The target was a protein of peptidase inhibitor family I36.

Target sequence: MFIPRTKIRGAATAAAMAATLIGLGAGTAGAADWPPLQEGGYLYAGSNGSGTVTAVDLDDLGTCHTPSRASLSIQIVSGSRSVVVYSGAGCTGASWASGSLAQSNLPWAALSYRVVPA

Starting nanobody (VHH), numbered sequentially along the chain: QVQLVETGGGLVQAGGSLRLSCVASGGTSSINSVGWFRQAPGKERDFVAGIIFSNGSIYYQDSVKGRFTISRDNAKNTVYLQMNSLKPEDTAVYYCKADLDWSPSYPRGGFVWGRGTLVTVSS

All structures and binding outcomes were computed from models of the complex, and none was measured.

The first trial, Gly50Ile/Ile51Val in CDR2 with Asp101Glu in CDR3, ranked far worse than the starting design. The new Ile50 packed against target Leu101, which glycine had only grazed, while Val51 made no lasting contact and Glu101 lacked the aspartate's hydrogen bond to target Ser104. The nanobody shifted, so that its framework residues Phe37 and Phe47 met target Leu101 while its Ser33 and Ile52 lost hold of that residue. Added bulk at position 50 may have displaced the leucine from its original partners, although the mutations were not tested separately.

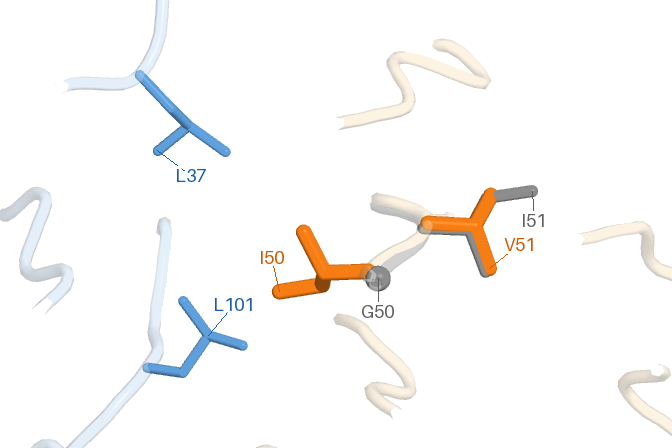
Gly50Ile and Ile51Val near target Leu37 and Leu101, with the old binder superposed on the new pose, old side chains in gray, new ones in orange and target residues in blue. Here and below, any dashes link polar atoms that lie close in one sampled model; only those that persist from model to model count as bonds in the text.

Predicted affinity for Asn55Thr/Lys97Thr/Pro107Asn was lower than for the starting design. In CDR2, Thr55 remained at the edge of the interface, and in CDR3, Asn107 gave up the proline's faint contact with target Ser95 and Trp96. Thr97, much shorter than lysine, did not reproduce the hydrogen bond to target Ser100. The pose moved, and binder Asp99 lost its hydrogen bonds to the backbone of target Ser100 and Leu101, suggesting that Lys97 and Asp99 worked together to hold this segment.

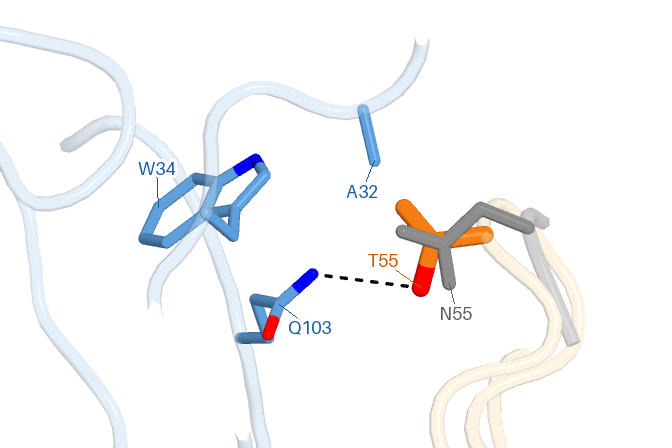
Asn55Thr beside target Ala32, Trp34 and Gln103, with the old binder overlaid on the new pose.

The single CDR1 mutation Asn32Asp ranked worse than the starting design. Asn32 had packed against target Ala102, whereas aspartate only brushed Ala102 and Ser104, and binder Asp101 lost its hydrogen bond to target Ser104. The two side chains are similar in shape, so the likely causes were the added negative charge and the loss of the amide as a hydrogen-bond donor.

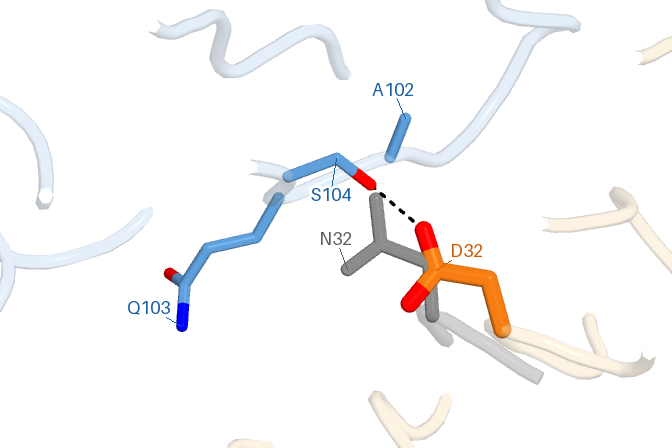
Asn32Asp next to target Ala102, Gln103 and Ser104.

Ile58Lys, in CDR2, gave a large predicted gain over the starting design and became the current lead. Both isoleucine and lysine made only glancing contact with target Leu37, but binder Ile52 now packed against that leucine. A charged side chain may have suited this peripheral position and allowed CDR2 to settle differently, though the contacts did not explain the size of the gain.

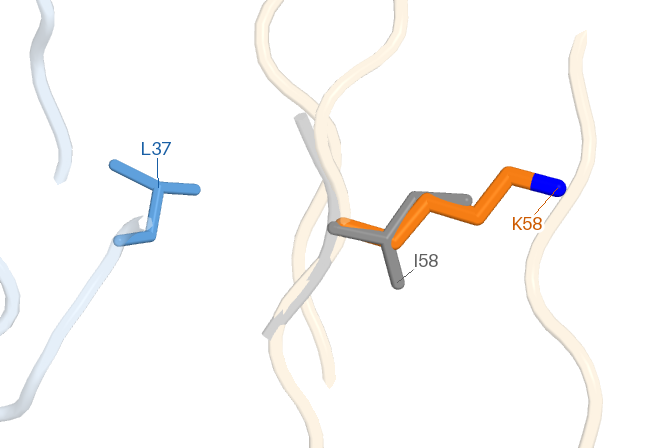
Ile58Lys near target Leu37, with the old binder superposed on the new pose.

With the CDR3 mutations Trp102Tyr/Arg108Gly/Phe111Tyr, predicted binding was weaker than for the current lead. Their direct contacts were preserved: Tyr102 lay against target Trp96 and Pro107, Tyr111 against target Ala118, and Gly108 kept the main-chain hydrogen bond to target Ala97, which requires no side chain. Elsewhere, binder Tyr59 lost its packing on target Leu37. Glycine may have made the loop more flexible, but the contacts offered no clear cause.

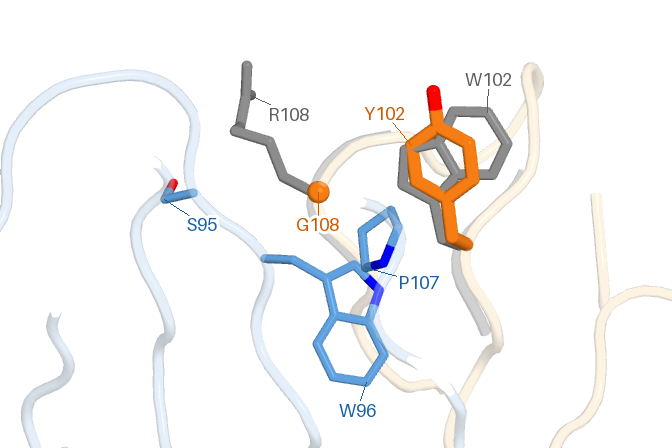
Trp102Tyr and Arg108Gly with target Ser95, Trp96 and Pro107.

Lys97Trp/Asp99Phe/Gly109Asp, also in CDR3, ranked far worse than the current lead. The complex could not be modelled reliably, so no new contacts could be assigned. In the lead, Lys97 and Asp99 had both hydrogen-bonded to target Ser100, Asp99 had also bound the backbone of target Leu101, and Gly109 had lain close to target Trp96 and Ala97. Large aromatic rings were probably poor substitutes for these polar anchors, and a charge at position 109 may have compounded the problem.

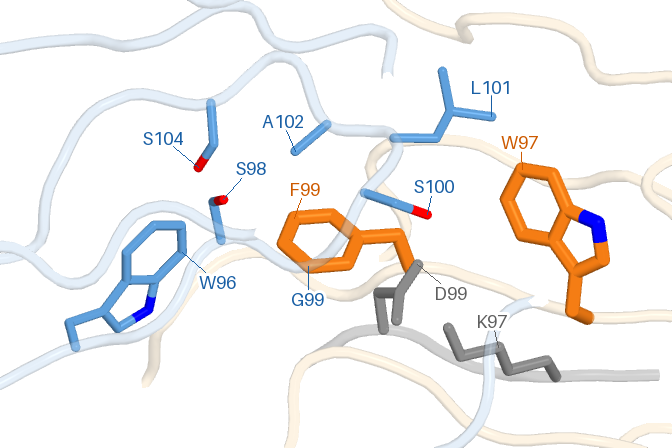
Asp99Phe and Lys97Trp with target Trp96, Ser98 through Ala102, and Ser104.

Ile52Tyr/Pro107Thr/Gly109Leu produced a large predicted loss against the current lead. Ile52 in CDR2 had nestled among target Leu37, Leu101, Ala102 and Gln103, whereas tyrosine retained only a slight contact with Leu101. The nanobody adopted a different pose, with Thr107 near target Val116 and Pro117, and Leu109 packed against target Ser82, Gly99 and Ala118 while forming a backbone hydrogen bond with target Pro117. The original arrangement may have lacked room for tyrosine, leucine or both.

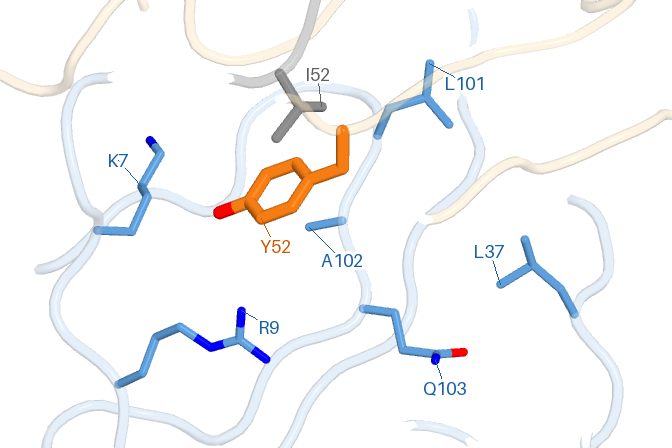
Ile52Tyr with target Lys7, Arg9, Leu37, Leu101, Ala102 and Gln103.

Pro107Leu alone left predicted affinity essentially unchanged and was not carried forward. The proline had only skimmed target Ser95 and Trp96, and leucine made no persistent contact. In a shifted pose, binder Phe47, Tyr59 and Lys97 found partners in target Val77, Glu39 and the Gly79 backbone, respectively. Meanwhile binder Asn32, Asn55 and Tyr59 released target Ala102, Gln103 and Leu37, and these exchanges appeared to balance out.

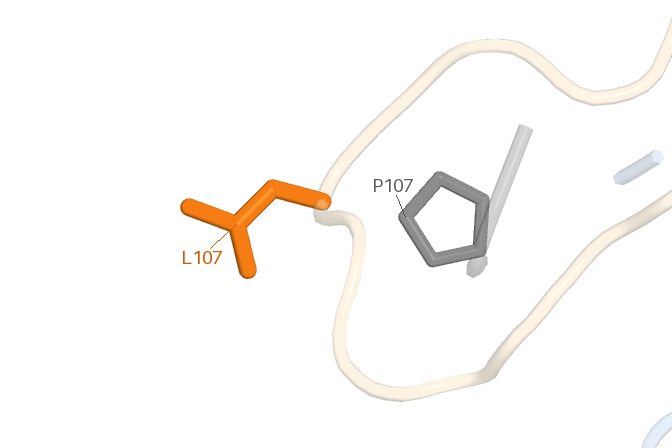
Pro107Leu with the old binder overlaid on the new pose and no target residue close enough to be drawn.

For Ser57Trp in CDR2, predicted affinity was far lower than for the current lead. Tryptophan packed against target Leu37 as serine had, but its neighbors were disturbed. Binder Asn55 lost its hydrogen bond to target Gln103, and binder Tyr59 traded target Leu37 and Gln38 for Glu39. The indole ring probably crowded a position better suited to a small residue.

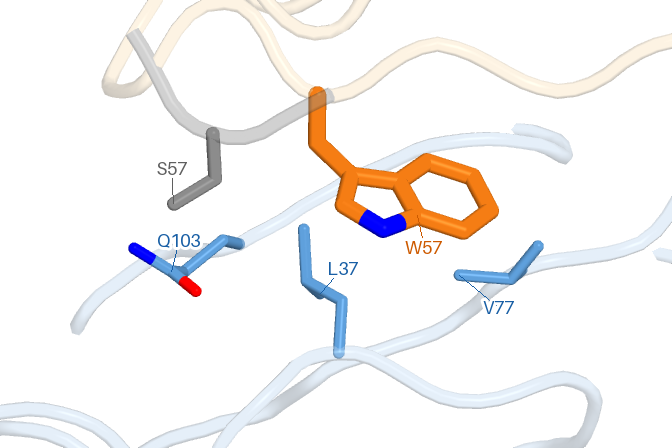
Ser57Trp among target Leu37, Val77 and Gln103.

Ser33Thr/Asp99Asn/Phe111Gly was expected to hurt binding relative to the current lead. Thr33 in CDR1 still packed against target Leu101 but no longer hydrogen-bonded to its backbone. Asn99 left target Gly99, Ser100 and Leu101 for Ala102 and Ser104, and Gly111 had no side chain to rest on target Ala118. The pose shifted, and binder Ile52 came away from target Leu101 and Ala102. Since each mutation removed an existing interaction, none could be singled out.

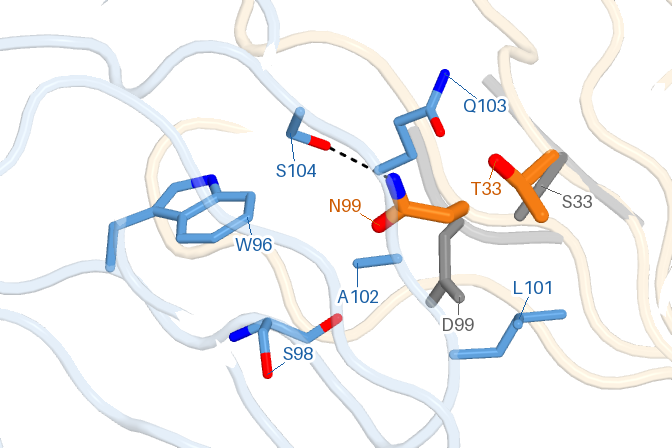
Asp99Asn and Ser33Thr with target Trp96, Ser98 and Leu101 through Ser104, with the old binder superposed on the new pose.

Ser30Asn/Val34Ile/Trp102Tyr ranked better than the current lead and replaced it. In CDR1, position 30 stayed clear of the target, and Ile34 grazed target Leu101 as valine had. Tyr102 preserved the packing on target Trp96 and Pro107, while binder Asp101 lost its hydrogen bond to target Ser104, which therefore seemed dispensable. The contacts did not account for the improvement. Trp102Tyr had also appeared in a variant that ranked worse, so its own effect remained uncertain.

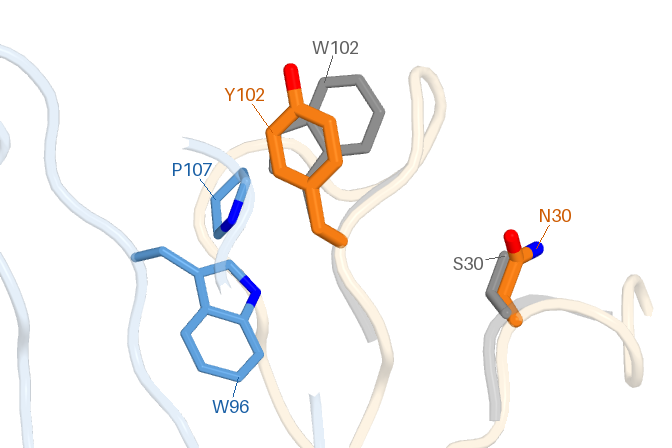
Trp102Tyr and Ser30Asn, shown with target Trp96 and Pro107.

Predicted binding of Ser57Val/Tyr59Val/Asp99His was much weaker than that of the current lead. Val57 largely withdrew from target Leu37, and Val59 packed against target Leu37 and Val77 but lost the tyrosine's contacts with target Gln38 and Glu39. His99 rested on target Ser98 without the aspartate's hydrogen bonds to target Ser100 and Leu101. Framework Glu44 gained a salt bridge to target Arg81, but binder Asn32 and Ile52 lost packing along the target's Leu101–Ala102 stretch. The result was again consistent with Asp99 helping to position the nanobody.

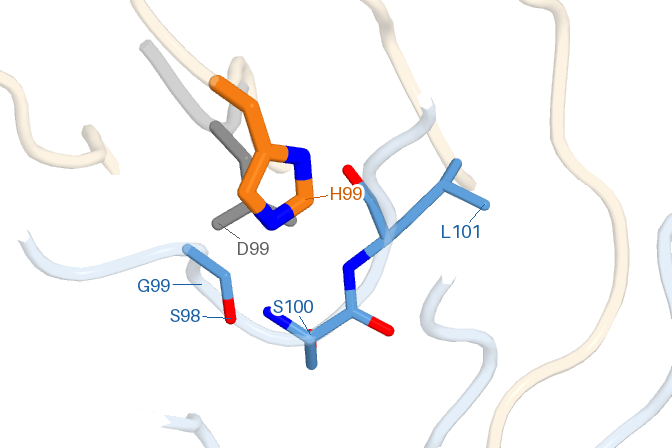
Asp99His beside target Ser98, Gly99, Ser100 and Leu101.

Ser33Ala on its own ranked far worse than the current lead. Alanine kept the packing against target Leu101 but lacked the hydroxyl group needed to bond with its backbone. The nanobody shifted, its Asn32 lost both the packing on target Ala102 and a hydrogen bond to the target Gln103 backbone, and its Tyr102 left target Pro107. The serine's hydrogen bond thus appeared to keep CDR1 aligned with the target strand.

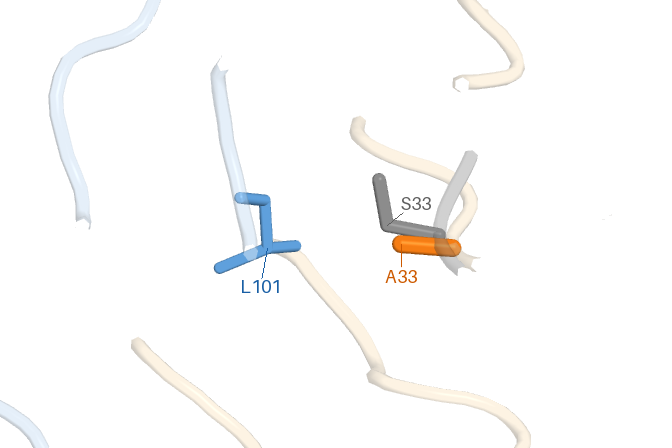
Ser33Ala against target Leu101.

Ser57Ala/Asp101Asn/Tyr102Phe yielded a predicted gain over the current lead and took its place. Ala57 maintained the packing on target Leu37, and Phe102 that on target Trp96 and Pro107. Asn101 lay loosely beside target Trp96, without the aspartate's faint contact with target Ser104. Removing two hydroxyl groups and a charge near nonpolar surfaces may have reduced the cost of shedding water, although the individual contributions were not resolved.

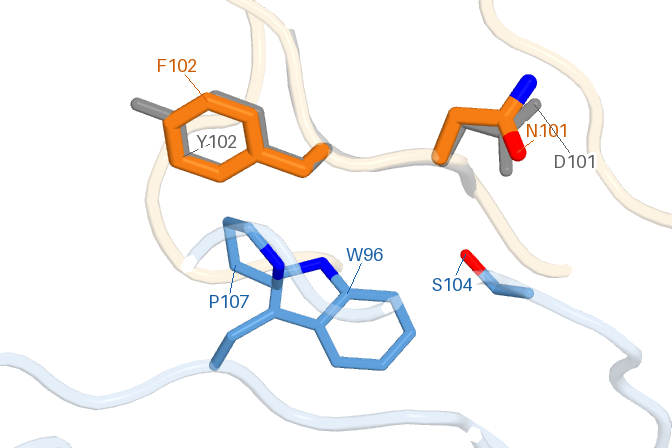
Tyr102Phe and Asp101Asn with target Trp96, Ser104 and Pro107.

Gly109Ala in CDR3 gave lower predicted affinity than the current lead. Alanine packed against target Ala97, which glycine had only approached, and binder Asp99 gained a hydrogen bond to target Ser100. However, neighboring binder Arg108 lost its main-chain hydrogen bond to target Ala97. Even a methyl group may have been enough to prevent the two backbones from pairing.

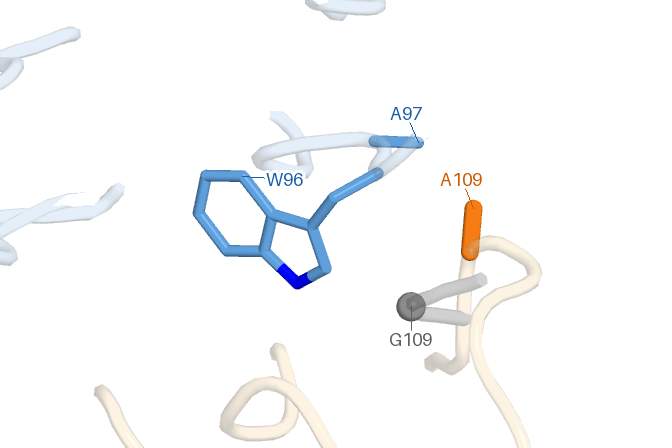
Gly109Ala next to target Trp96 and Ala97.

The best design overall carried Ser30Asn/Val34Ile/Ser57Ala/Ile58Lys/Asp101Asn/Trp102Phe. It ranked far better than the starting nanobody, and its interface was predicted with confidence.

Final sequence: QVQLVETGGGLVQAGGSLRLSCVASGGTSNINSIGWFRQAPGKERDFVAGIIFSNGAKYYQDSVKGRFTISRDNAKNTVYLQMNSLKPEDTAVYYCKADLNFSPSYPRGGFVWGRGTLVTVSS

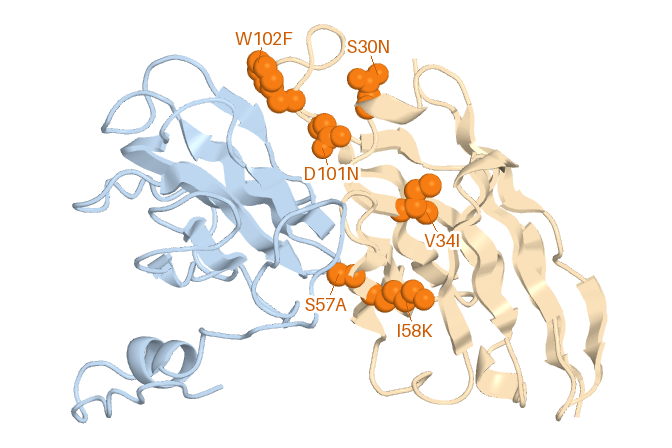
The final complex, with the target in pale blue, the binder in pale orange and side chains that differ from the starting design as orange spheres.

Taken together, the predictions favored a binder that held the target's Gly99–Gln103 segment with well-placed polar groups. Binder Ser33 and Asp99 bonded to its backbone around Leu101, Lys97 to Ser100, and Asn32 and Asn55 to Gln103. Single mutations supported a serine at position 33 and a neutral amide at 32, while the evidence for Lys97 and Asp99 came only from combined mutations.

Around this polar core, the models favored a compact aliphatic residue at binder position 52 between target Leu37 and Leu101, a small residue at 57 against target Leu37, and tyrosine at 59 across target Leu37, Gln38 and Val77. An aromatic ring at binder position 102 covered target Trp96 and Pro107, and framework Phe37 and Phe47 rested on target Gly79. Lysine was strongly preferred to isoleucine at binder position 58, and glycine at 109 appeared to permit backbone pairing with target Ala97, whereas position 107 tolerated leucine. The predictions argued against a negative charge at binder position 32, loss of the Ser33 hydroxyl, and added bulk at 57 or 109, and less directly against enlarging 50 or 52 or replacing Lys97 or Asp99.